The target is a dinitrogenase iron-molybdenum cofactor protein from Euryarchaeota, or possibly one domain of it.

Target sequence: MKIAVPTDSKGGLSDIIFNHFGMAPTYTVVEIVDNKISNVEIIDNTSDHYGGSESPVELLLKKNVGVVICSNLGPRAMEILREQGFDLFFTKREKVSEVIEKFIKGELERFSSDKSSCNPPKNL

The binder is a 116-residue nanobody, numbered sequentially rather than by an antibody scheme.

Starting sequence: QLQLVESGGGLVQAGGSLRLSCTASGSTSETGWFRQGPGKEREFVAYIDSDMRDNYYADSVKGRFTISRDNAKNTLYLQMNSLKSEDTAVYYCAAQEWQELGYLVWGKGTRVTVSS

Predicted starting complex, target first:
């Protein structure tokens, strides 16, 4: 199972979840095998680096990412990600390692399926 | 293609203020400001979402910087107050095109120098 999380310029397990999926400088892709982290990859989200020919969503699909975890997600981004078949989970801004641990334990909430709601779950 | 042009950079003394502008050639959904100081990596500064309901700031600029957007003019602003020498950087506007969930489109940057 592969999970993508938005991260700042450094990325990786020790970085903090970037507040917004679309504006993230990088995405950290974590692979889980037998409820353990087996691999970590950092994807650059700048058009200048890749020449702007391939979207981050296309890269995540090519890497077989099925889950996205973020702290904020705009309505259009949510629609696109759901249309592509991603499972969407909400987290507070914490270290990637802590977020992945919570996900493995089943402690993260899913984003609402209601198109009109872009807000995070209440009481966070 | 979406194009972003920053303006408003310049030389200012510590404690001073500047207002940066970023004009987009078309509609944007997610927009924000990043900066790159001498010998440093590009870092996040502020963003505003497509609904303009939430503004987010890096801890280093909270309370001093204010992001805003005029959708009618396709223009993003960064009001920078109480400037410090640490704020010296090239400031970049970044945005996603409306209806696109792709790479960020970047401006060429505007230089801000804070002298002390």
């Amino acid at each position: 199972m592969k999970i993508a999380v938005p991260t700042d310029s450094k990325g990786g397990l020790s970085d903090i979840i970037f507040n917004h999926f679309g504006m993230a400088p990088t995405y950290t892709v974590v692979e889980i095998v037998d409820n353990k982290i087996s691999n970590v990859e950092i994807i650059d989200n700048t058009s200048d680096h890749y020449g702007g020919s391939e979207s981050p969503v296309e890269l995540l699909l090519k890497k077989n990412v099925g889950v996205v975890i973020c702290s904020n997600l705009g309505p259009r981004a949510m629609e696109i990600l759901r249309e592509q078949g991603f499972d969407l989970f909400f987290t507070k801004r914490e270290k990637v390692s802590e977020v992945i641990e919570k996900f493995i334990k089943g402690e993260l909430e899913r984003f609402s399926s209601d198109k009109s709601s872009c807000n995070p779950p209440k009481n966070l | 293609q979406l194009q972003l042009v920053e303006s408003g950079g310049g030389l200012v003394q510590a404690g001073g203020s500047l207002r940066l502008s970023c004009t987009a050639s078309g509609s944007t959904s997610e927009t924000g400001w990043f900066r790159q100081g001498p010998g440093k990596e590009r870092e996040f500064v502020a963003y505003i979402d497509s609904d303009m309901r939430d503004n987010y700031y890096a801890d280093s600029v909270k309370g001093r910087f204010t992001i805003s957007r005029d959708n009618a003019k396709n223009t993003l602003y960064l009001q920078m107050n109480s400037l410090k020498s640490e704020d010296t950087a090239v400031y970049y506007c970044a945005a996603q095109e409306w209806q696109e969930l792709g790479y960020l489109v970047w401006g060429k940057g505007t230089r801000v120098t804070v002298s002390s």

The site combines helices and loops, including target F18 to P25, T46, G52 to V57, and a hydrophobic group made up of A77, I80 and L81. All structures here are modelled, so every effect on binding is a prediction, not a measurement. Each variant is made from and compared with the baseline, the best design so far. Mutations are always in the binder.

## Variant 1

Problem: Are T31->F and D51->Y together likely to harm binding? T31 grazes target M23, and D51 has no stable target contact.

Solution: Yes, likely harmful. The variant has no reliable modelled placement, so contacts cannot explain the loss or show which new ring is responsible.

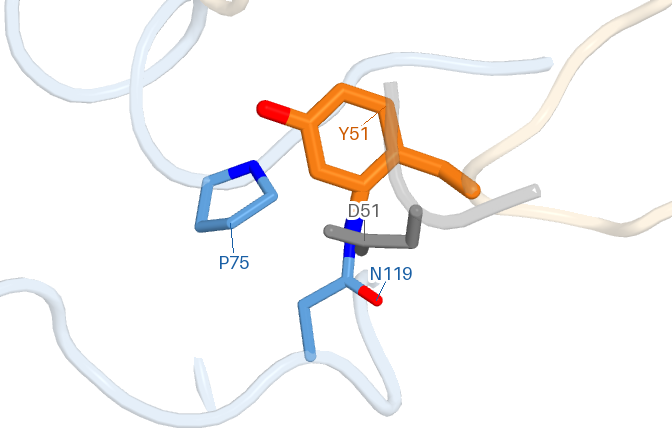
D51->Y near target P75 and N119, with the old side chain gray, the new one orange and target residues blue. Here and below, any dashes link polar atoms that lie close in one sampled model; some don't hold up in repeat predictions, and the text doesn't count them.

## Variant 2

Problem: Categorise Y56->T with Y103->L: predicted to enhance affinity, reduce it, or be neutral? Y56 rests on target N19. Y103 lies against target G52, E54 and S55 and hydrogen-bonds to the E54 backbone.

Solution: Predicted to reduce it. No dependable pose emerges. Leucine cannot supply tyrosine's side-chain hydrogen bond, which may matter, but either mutation could contribute.

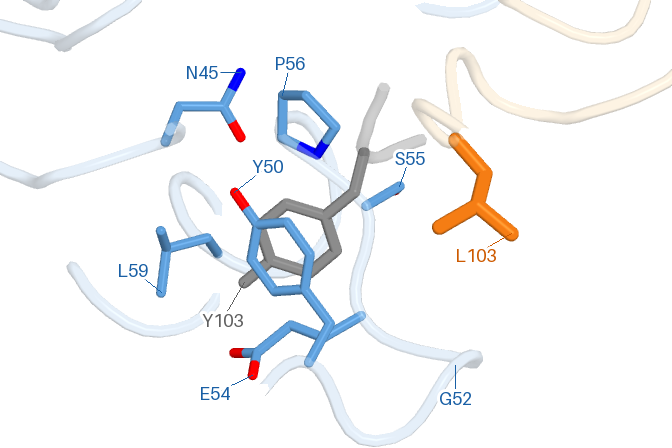
Y103->L beside target G52, E54, S55 and P56.

## Variant 3

Problem: Assume L104->Y is introduced, replacing a leucine that sits against target M23. Is binding predicted to drop?

Solution: Yes, it is predicted to drop sharply. The binder's placement becomes uncertain. A bulky ring with a polar tip may fit poorly where leucine meets the nonpolar methionine.

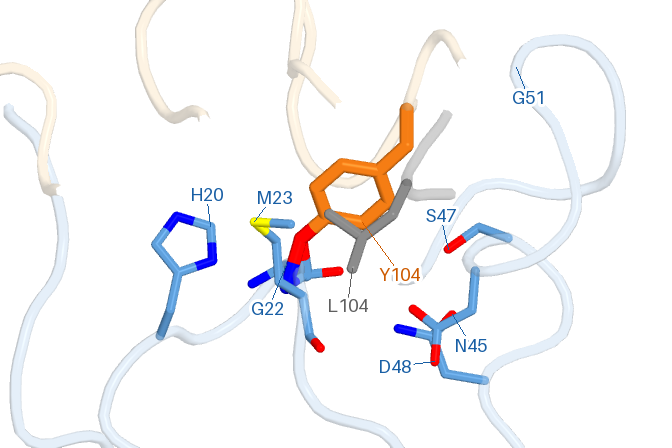
L104->Y near target G22, M23 and N45.

## Variant 4

Problem: Does E100->V with L104->H strengthen or weaken the modelled complex? E100 only brushes target I80, while L104 contacts target M23.

Solution: It greatly weakens the modelled complex. There is no trustworthy pose to inspect. Polar histidine may be a poor partner for methionine, though its effect is not separated from valine's.

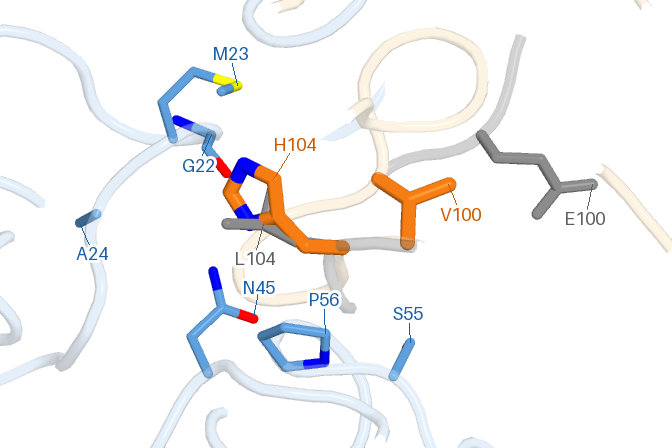
L104->H and E100->V laid onto the baseline pose, with target G22, M23, S55 and P56.

## Variant 5

Problem: Is T31->W with L101->Y a predicted improvement over the baseline? T31 skims target M23, and L101 nestles among target F21, V57, A77, I80 and L81.

Solution: No, it is a predicted step backward. The new contacts are unresolved. Tyrosine might crowd the hydrophobic patch or bury its hydroxyl there, but tryptophan could also be at fault.

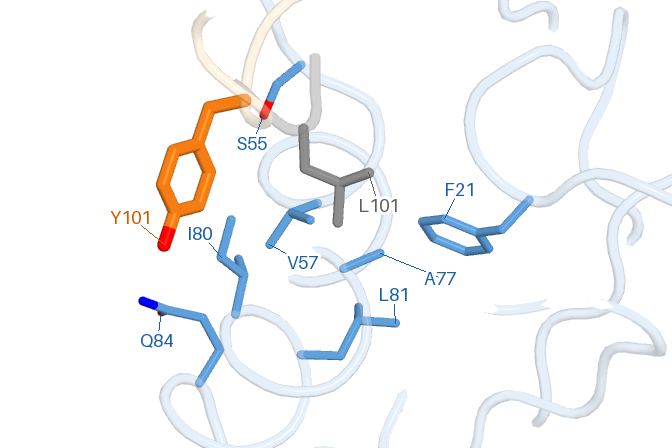
L101->Y among target F21, V57, A77, I80 and L81.

## Variant 6

Problem: Are Y47->H and R53->W likely to harm binding? Y47 leans on target N19 and H20, while R53 has no consistent target partner.

Solution: Yes, likely very harmful. No convincing arrangement is found. The smaller histidine may give up useful packing, although the pair leaves the cause open.

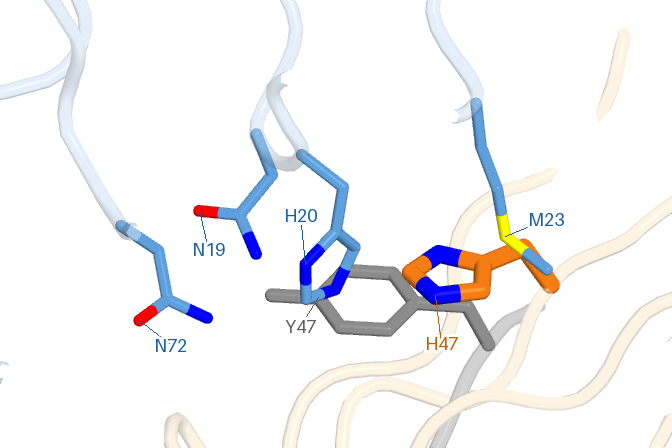
Y47->H near target N19, H20, M23 and N72.

## Variant 7

Problem: Categorise L104->T, at the contact with target M23: is it expected to be affinity-enhancing, affinity-reducing or affinity-neutral?

Solution: Expected to be strongly affinity-reducing. The pose is again unreliable. Threonine is shorter and more polar than leucine, so it probably covers the methionine less well.

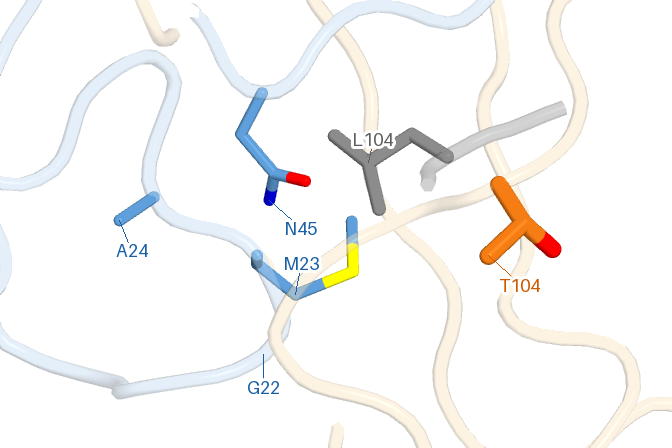
L104->T laid onto the baseline pose, beside target G22, M23, A24 and N45.

## Variant 8

Problem: Assume Y103->R is introduced. The tyrosine touches target G52, E54 and S55, with a hydrogen bond to the E54 backbone. Is binding predicted to drop?

Solution: No, it is predicted to rise, and this variant becomes the baseline. R103 hydrogen-bonds to the backbone of target G51 and rests on S55. Elsewhere, binder R42, Y47 and Q99 gain contacts with target T46, F18 and R76, respectively. Arginine's reach and hydrogen-bond donors plausibly suit a glycine-rich loop, where the backbone is accessible.

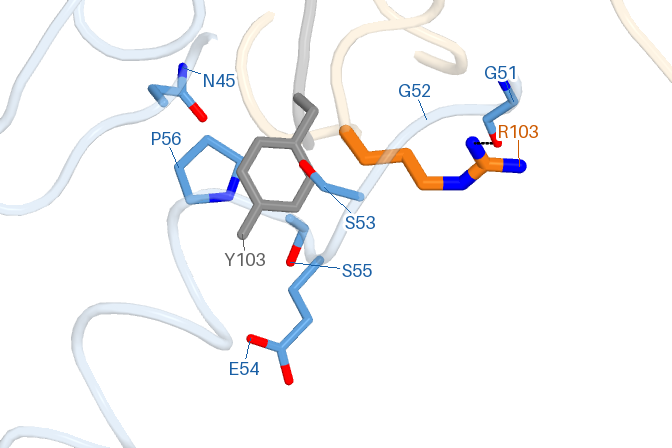
Y103->R alongside target G51, G52, S53, E54 and S55.

## Variant 9

Problem: Does M52->G with E100->L strengthen or weaken the predicted complex? M52 lies against target N72, and E100 now has no lasting target contact.

Solution: It weakens the predicted complex. Neither new residue engages the target steadily, and binder Q99 loses target R76. Lost methionine packing or a floppier glycine-containing loop could be responsible, but leucine's share is unknown.

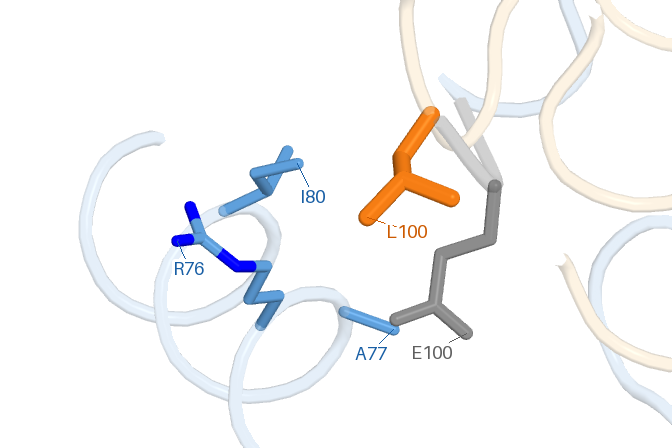
E100->L near target R76, A77 and I80, with the old binder laid onto the new pose.

## Variant 10

Problem: With binder R103 in place, L104 still meets target M23. Is L104->Y a predicted improvement over this baseline?

Solution: No, it is predicted to be a large step backward. Once more the binder has no reliable placement. The same result with two different neighbours suggests that tyrosine itself is the mismatch.

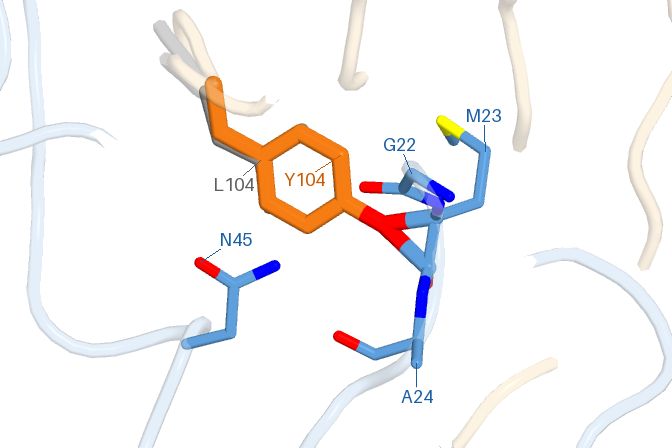
L104->Y beside target G22, M23, A24 and N45.

## Variant 11

Problem: Are A94->K and L101->G likely to harm binding? A94 just reaches target M23, while L101 contacts target F21, V57, A77, I80 and L81.

Solution: Yes, likely severely harmful. No clear pose results. Glycine removes a well-packed hydrophobic side chain, and lysine introduces bulk and charge near the methionine. Either could be costly.

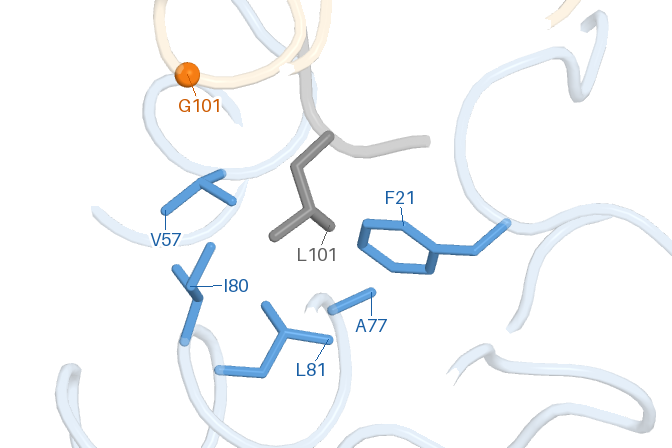
L101->G laid onto the baseline pose, among target F21, V57, A77, I80 and L81.

## Variant 12

Problem: Binder G102 makes only glancing contact with target P56. Categorise G102->L: predicted to enhance affinity, reduce it, or be neutral?

Solution: Predicted to enhance it, so L102 joins R103 in the baseline. The leucine settles against target F21, P56, A77 and I80. Binder Y56 gains target F18, while binder F34, Y47 and Q99 lose target P25, F18 and R76, respectively. Covering hydrophobic surface that glycine cannot reach appears to outweigh those losses.

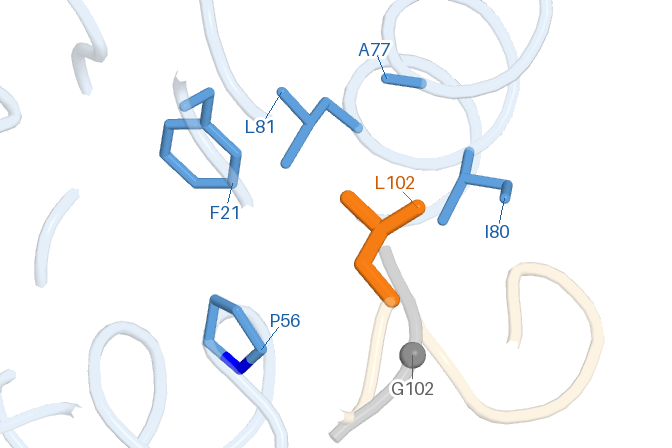
G102->L among target F21, P56, A77, I80 and L81.

## Variant 13

Problem: Assume Q96->K is introduced where glutamine now lightly touches target H20, G22 and M23. Is binding predicted to drop?

Solution: Yes, it is predicted to drop steeply. K96 presses on target G22, binder D54 hydrogen-bonds to target N72, and binder L101 gains target E58. Binder L102 trades target P56 for V57. These contacts do not explain the drop, though partly burying a positive charge might.

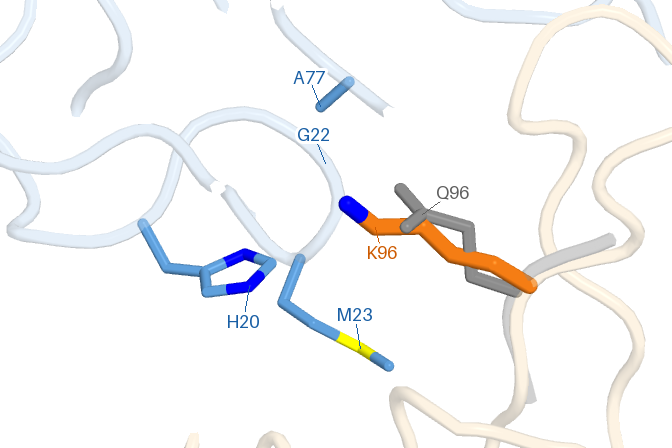
Q96->K near target H20, G22, M23 and A77.

## Variant 14

Problem: Binder A94 sits at the fringe of target M23. Does A94->F strengthen or weaken the modelled complex?

Solution: It weakens the modelled complex considerably. F94 now lies against target M23, but binder F34 shifts from that methionine to target P25, and binder Y56 loses target F18. The ring seems to make its contact at a neighbour's expense, suggesting that there is little spare room here.

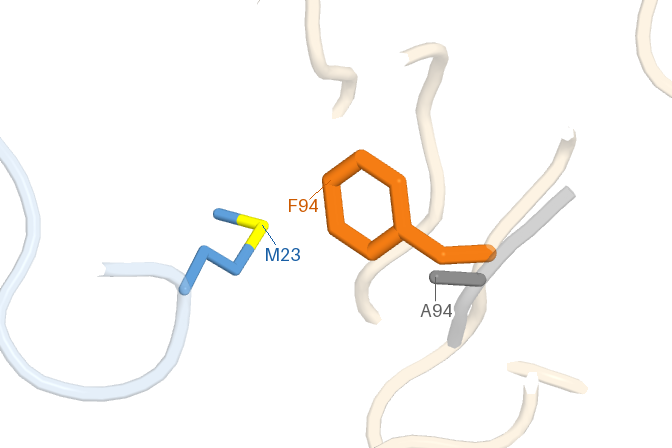
A94->F beside target M23.

## Variant 15

Problem: Is L104->S, replacing the leucine against target M23, a predicted improvement over the baseline?

Solution: No, it is a major predicted setback. S104 merely grazes target G22. Binder Q96 gains packing with target G22 and M23, binder L101 gains target E58, and binder Y56 loses target F18. The added contacts apparently cannot replace leucine's hydrophobic fit.

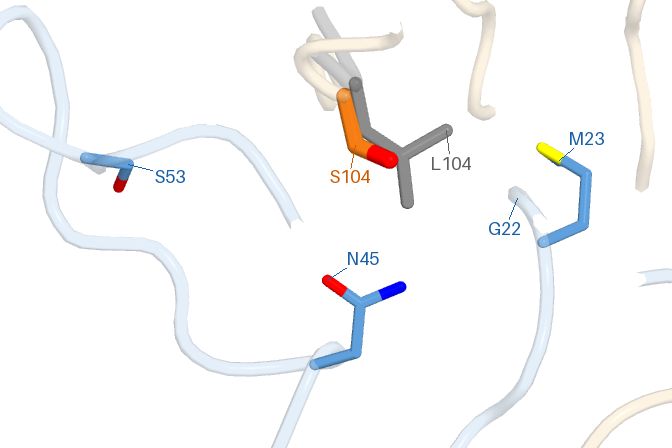
L104->S near target G22, M23, N45 and S53.

## Variant 16

Problem: Binder W98 rests against target R76. Is W98->E likely to harm binding?

Solution: No, likely neutral, and the baseline keeps W98. E98 also contacts target R76, while binder Y56 loses target F18. Arginine can pair with either an aromatic face or a negative charge, so one interaction may substitute for the other.

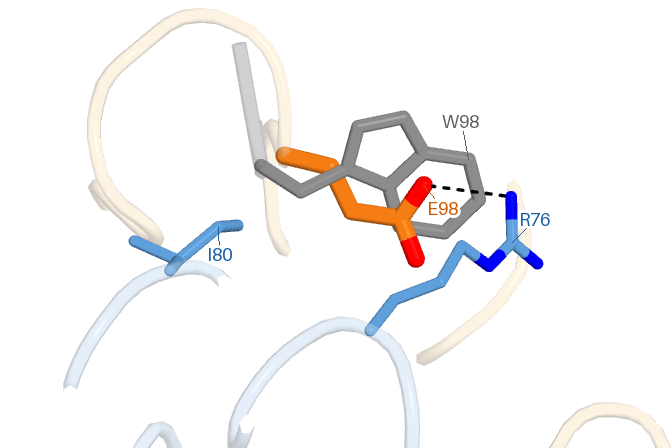
W98->E beside target R76 and I80.

## Variant 17

Problem: In this baseline, binder R103 touches target S53 and S55, hydrogen-bonds to the S53 backbone and forms a salt bridge with target E58. Categorise R103->Q: expected to enhance affinity, reduce it, or be neutral?

Solution: Expected to reduce it. Q103 keeps the hydrogen bond and the contact with target S55, but loses the salt bridge and the packing against target S53. Arginine's charge and length probably add something beyond hydrogen bonding.

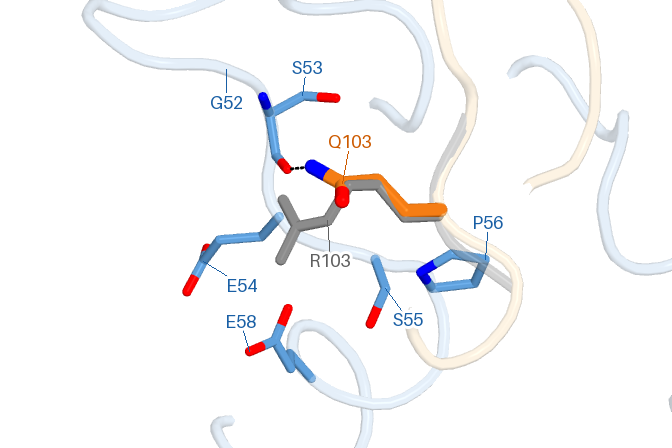
R103->Q alongside target S53, S55 and E58.

## Variant 18

Problem: Assume E30->D and Q96->E are introduced. E30 hydrogen-bonds to target H20, and Q96 brushes target H20, G22 and M23. Is binding predicted to drop?

Solution: No, it is predicted to rise, and both mutations enter the baseline. Each new residue keeps its predecessor's contacts, and binder Y56 loses target F18, so contacts do not account for the gain. A preference for negative charge at binder position 96 would fit the lysine result, but neither mutation is tested alone.

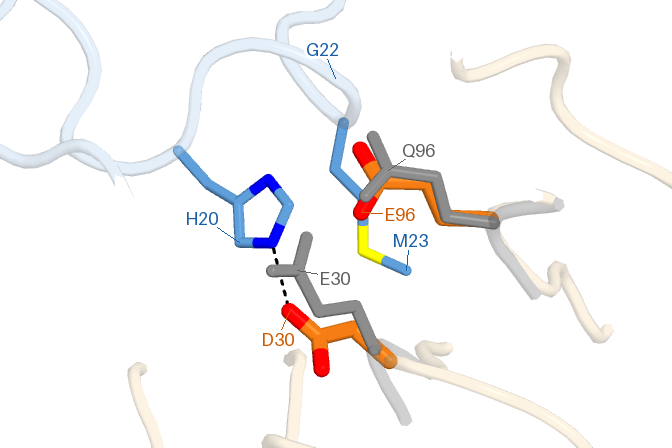
E30->D and Q96->E near target H20, G22 and M23.

## Variant 19

Problem: Binder L104 remains against target M23. Does L104->G strengthen or weaken the predicted complex?

Solution: It greatly weakens the predicted complex. G104 has no stable target contact. Binder D30 gains packing with target H20, and binder Y56 switches its hydrogen bond from target R93 to N72. With no side chain, glycine presumably leaves the methionine poorly covered.

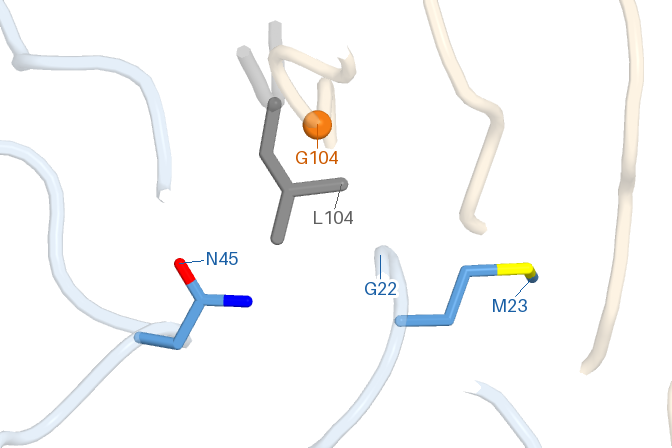
L104->G beside target G22, M23 and N45.

## The resulting design

The best design is variant 18, which carries E30->D, Q96->E, G102->L and Y103->R. It is predicted to bind far better than the starting nanobody, and its interface is modelled with confidence.

Final sequence: QLQLVESGGGLVQAGGSLRLSCTASGSTSDTGWFRQGPGKEREFVAYIDSDMRDNYYADSVKGRFTISRDNAKNTLYLQMNSLKSEDTAVYYCAAEEWQELLRLVWGKGTRVTVSS

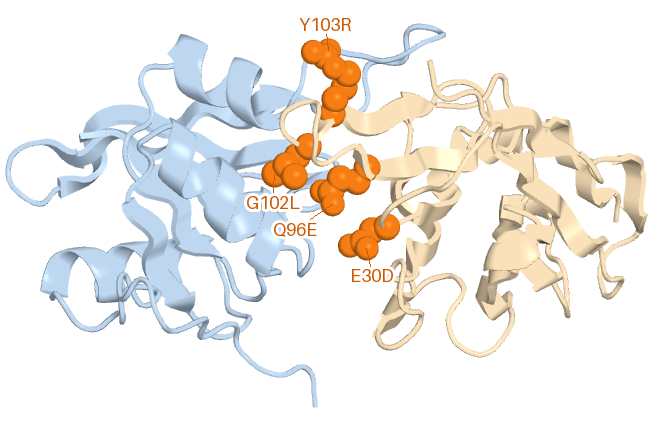
The whole final complex, with the target pale blue, the binder pale orange and the side chains that differ from the start as orange spheres.

## What this target wants

The predictions favor leucines against two nonpolar parts of the target. Binder L104 covers target M23, and every replacement tried, alone or paired, comes with a large predicted loss. Binder L102 fills the patch formed by target F21, P56, A77, I80 and L81. Next to it, binder L101 meets target V57 and Q84, although the evidence for keeping it comes only from paired mutations.

At binder position 103, the predictions favor a long, positive hydrogen-bond donor, with arginine ahead of tyrosine and glutamine. Its polar partners vary between models, and in the final one it simply lies against target S53 and S55, so no single bond is established as essential.

Around target H20, the favored combination is the acidic pair of binder D30 and E96, with binder Y47 retained against target H20 and hydrogen-bonded to target N19. Binder position 98 is more forgiving, accepting tryptophan or glutamate opposite target R76.

The predictions argue against bulk at binder position 94, lysine at 96, and small, polar or aromatic replacements at 104. They favor covering open hydrophobic surface while preserving the close fit around target M23.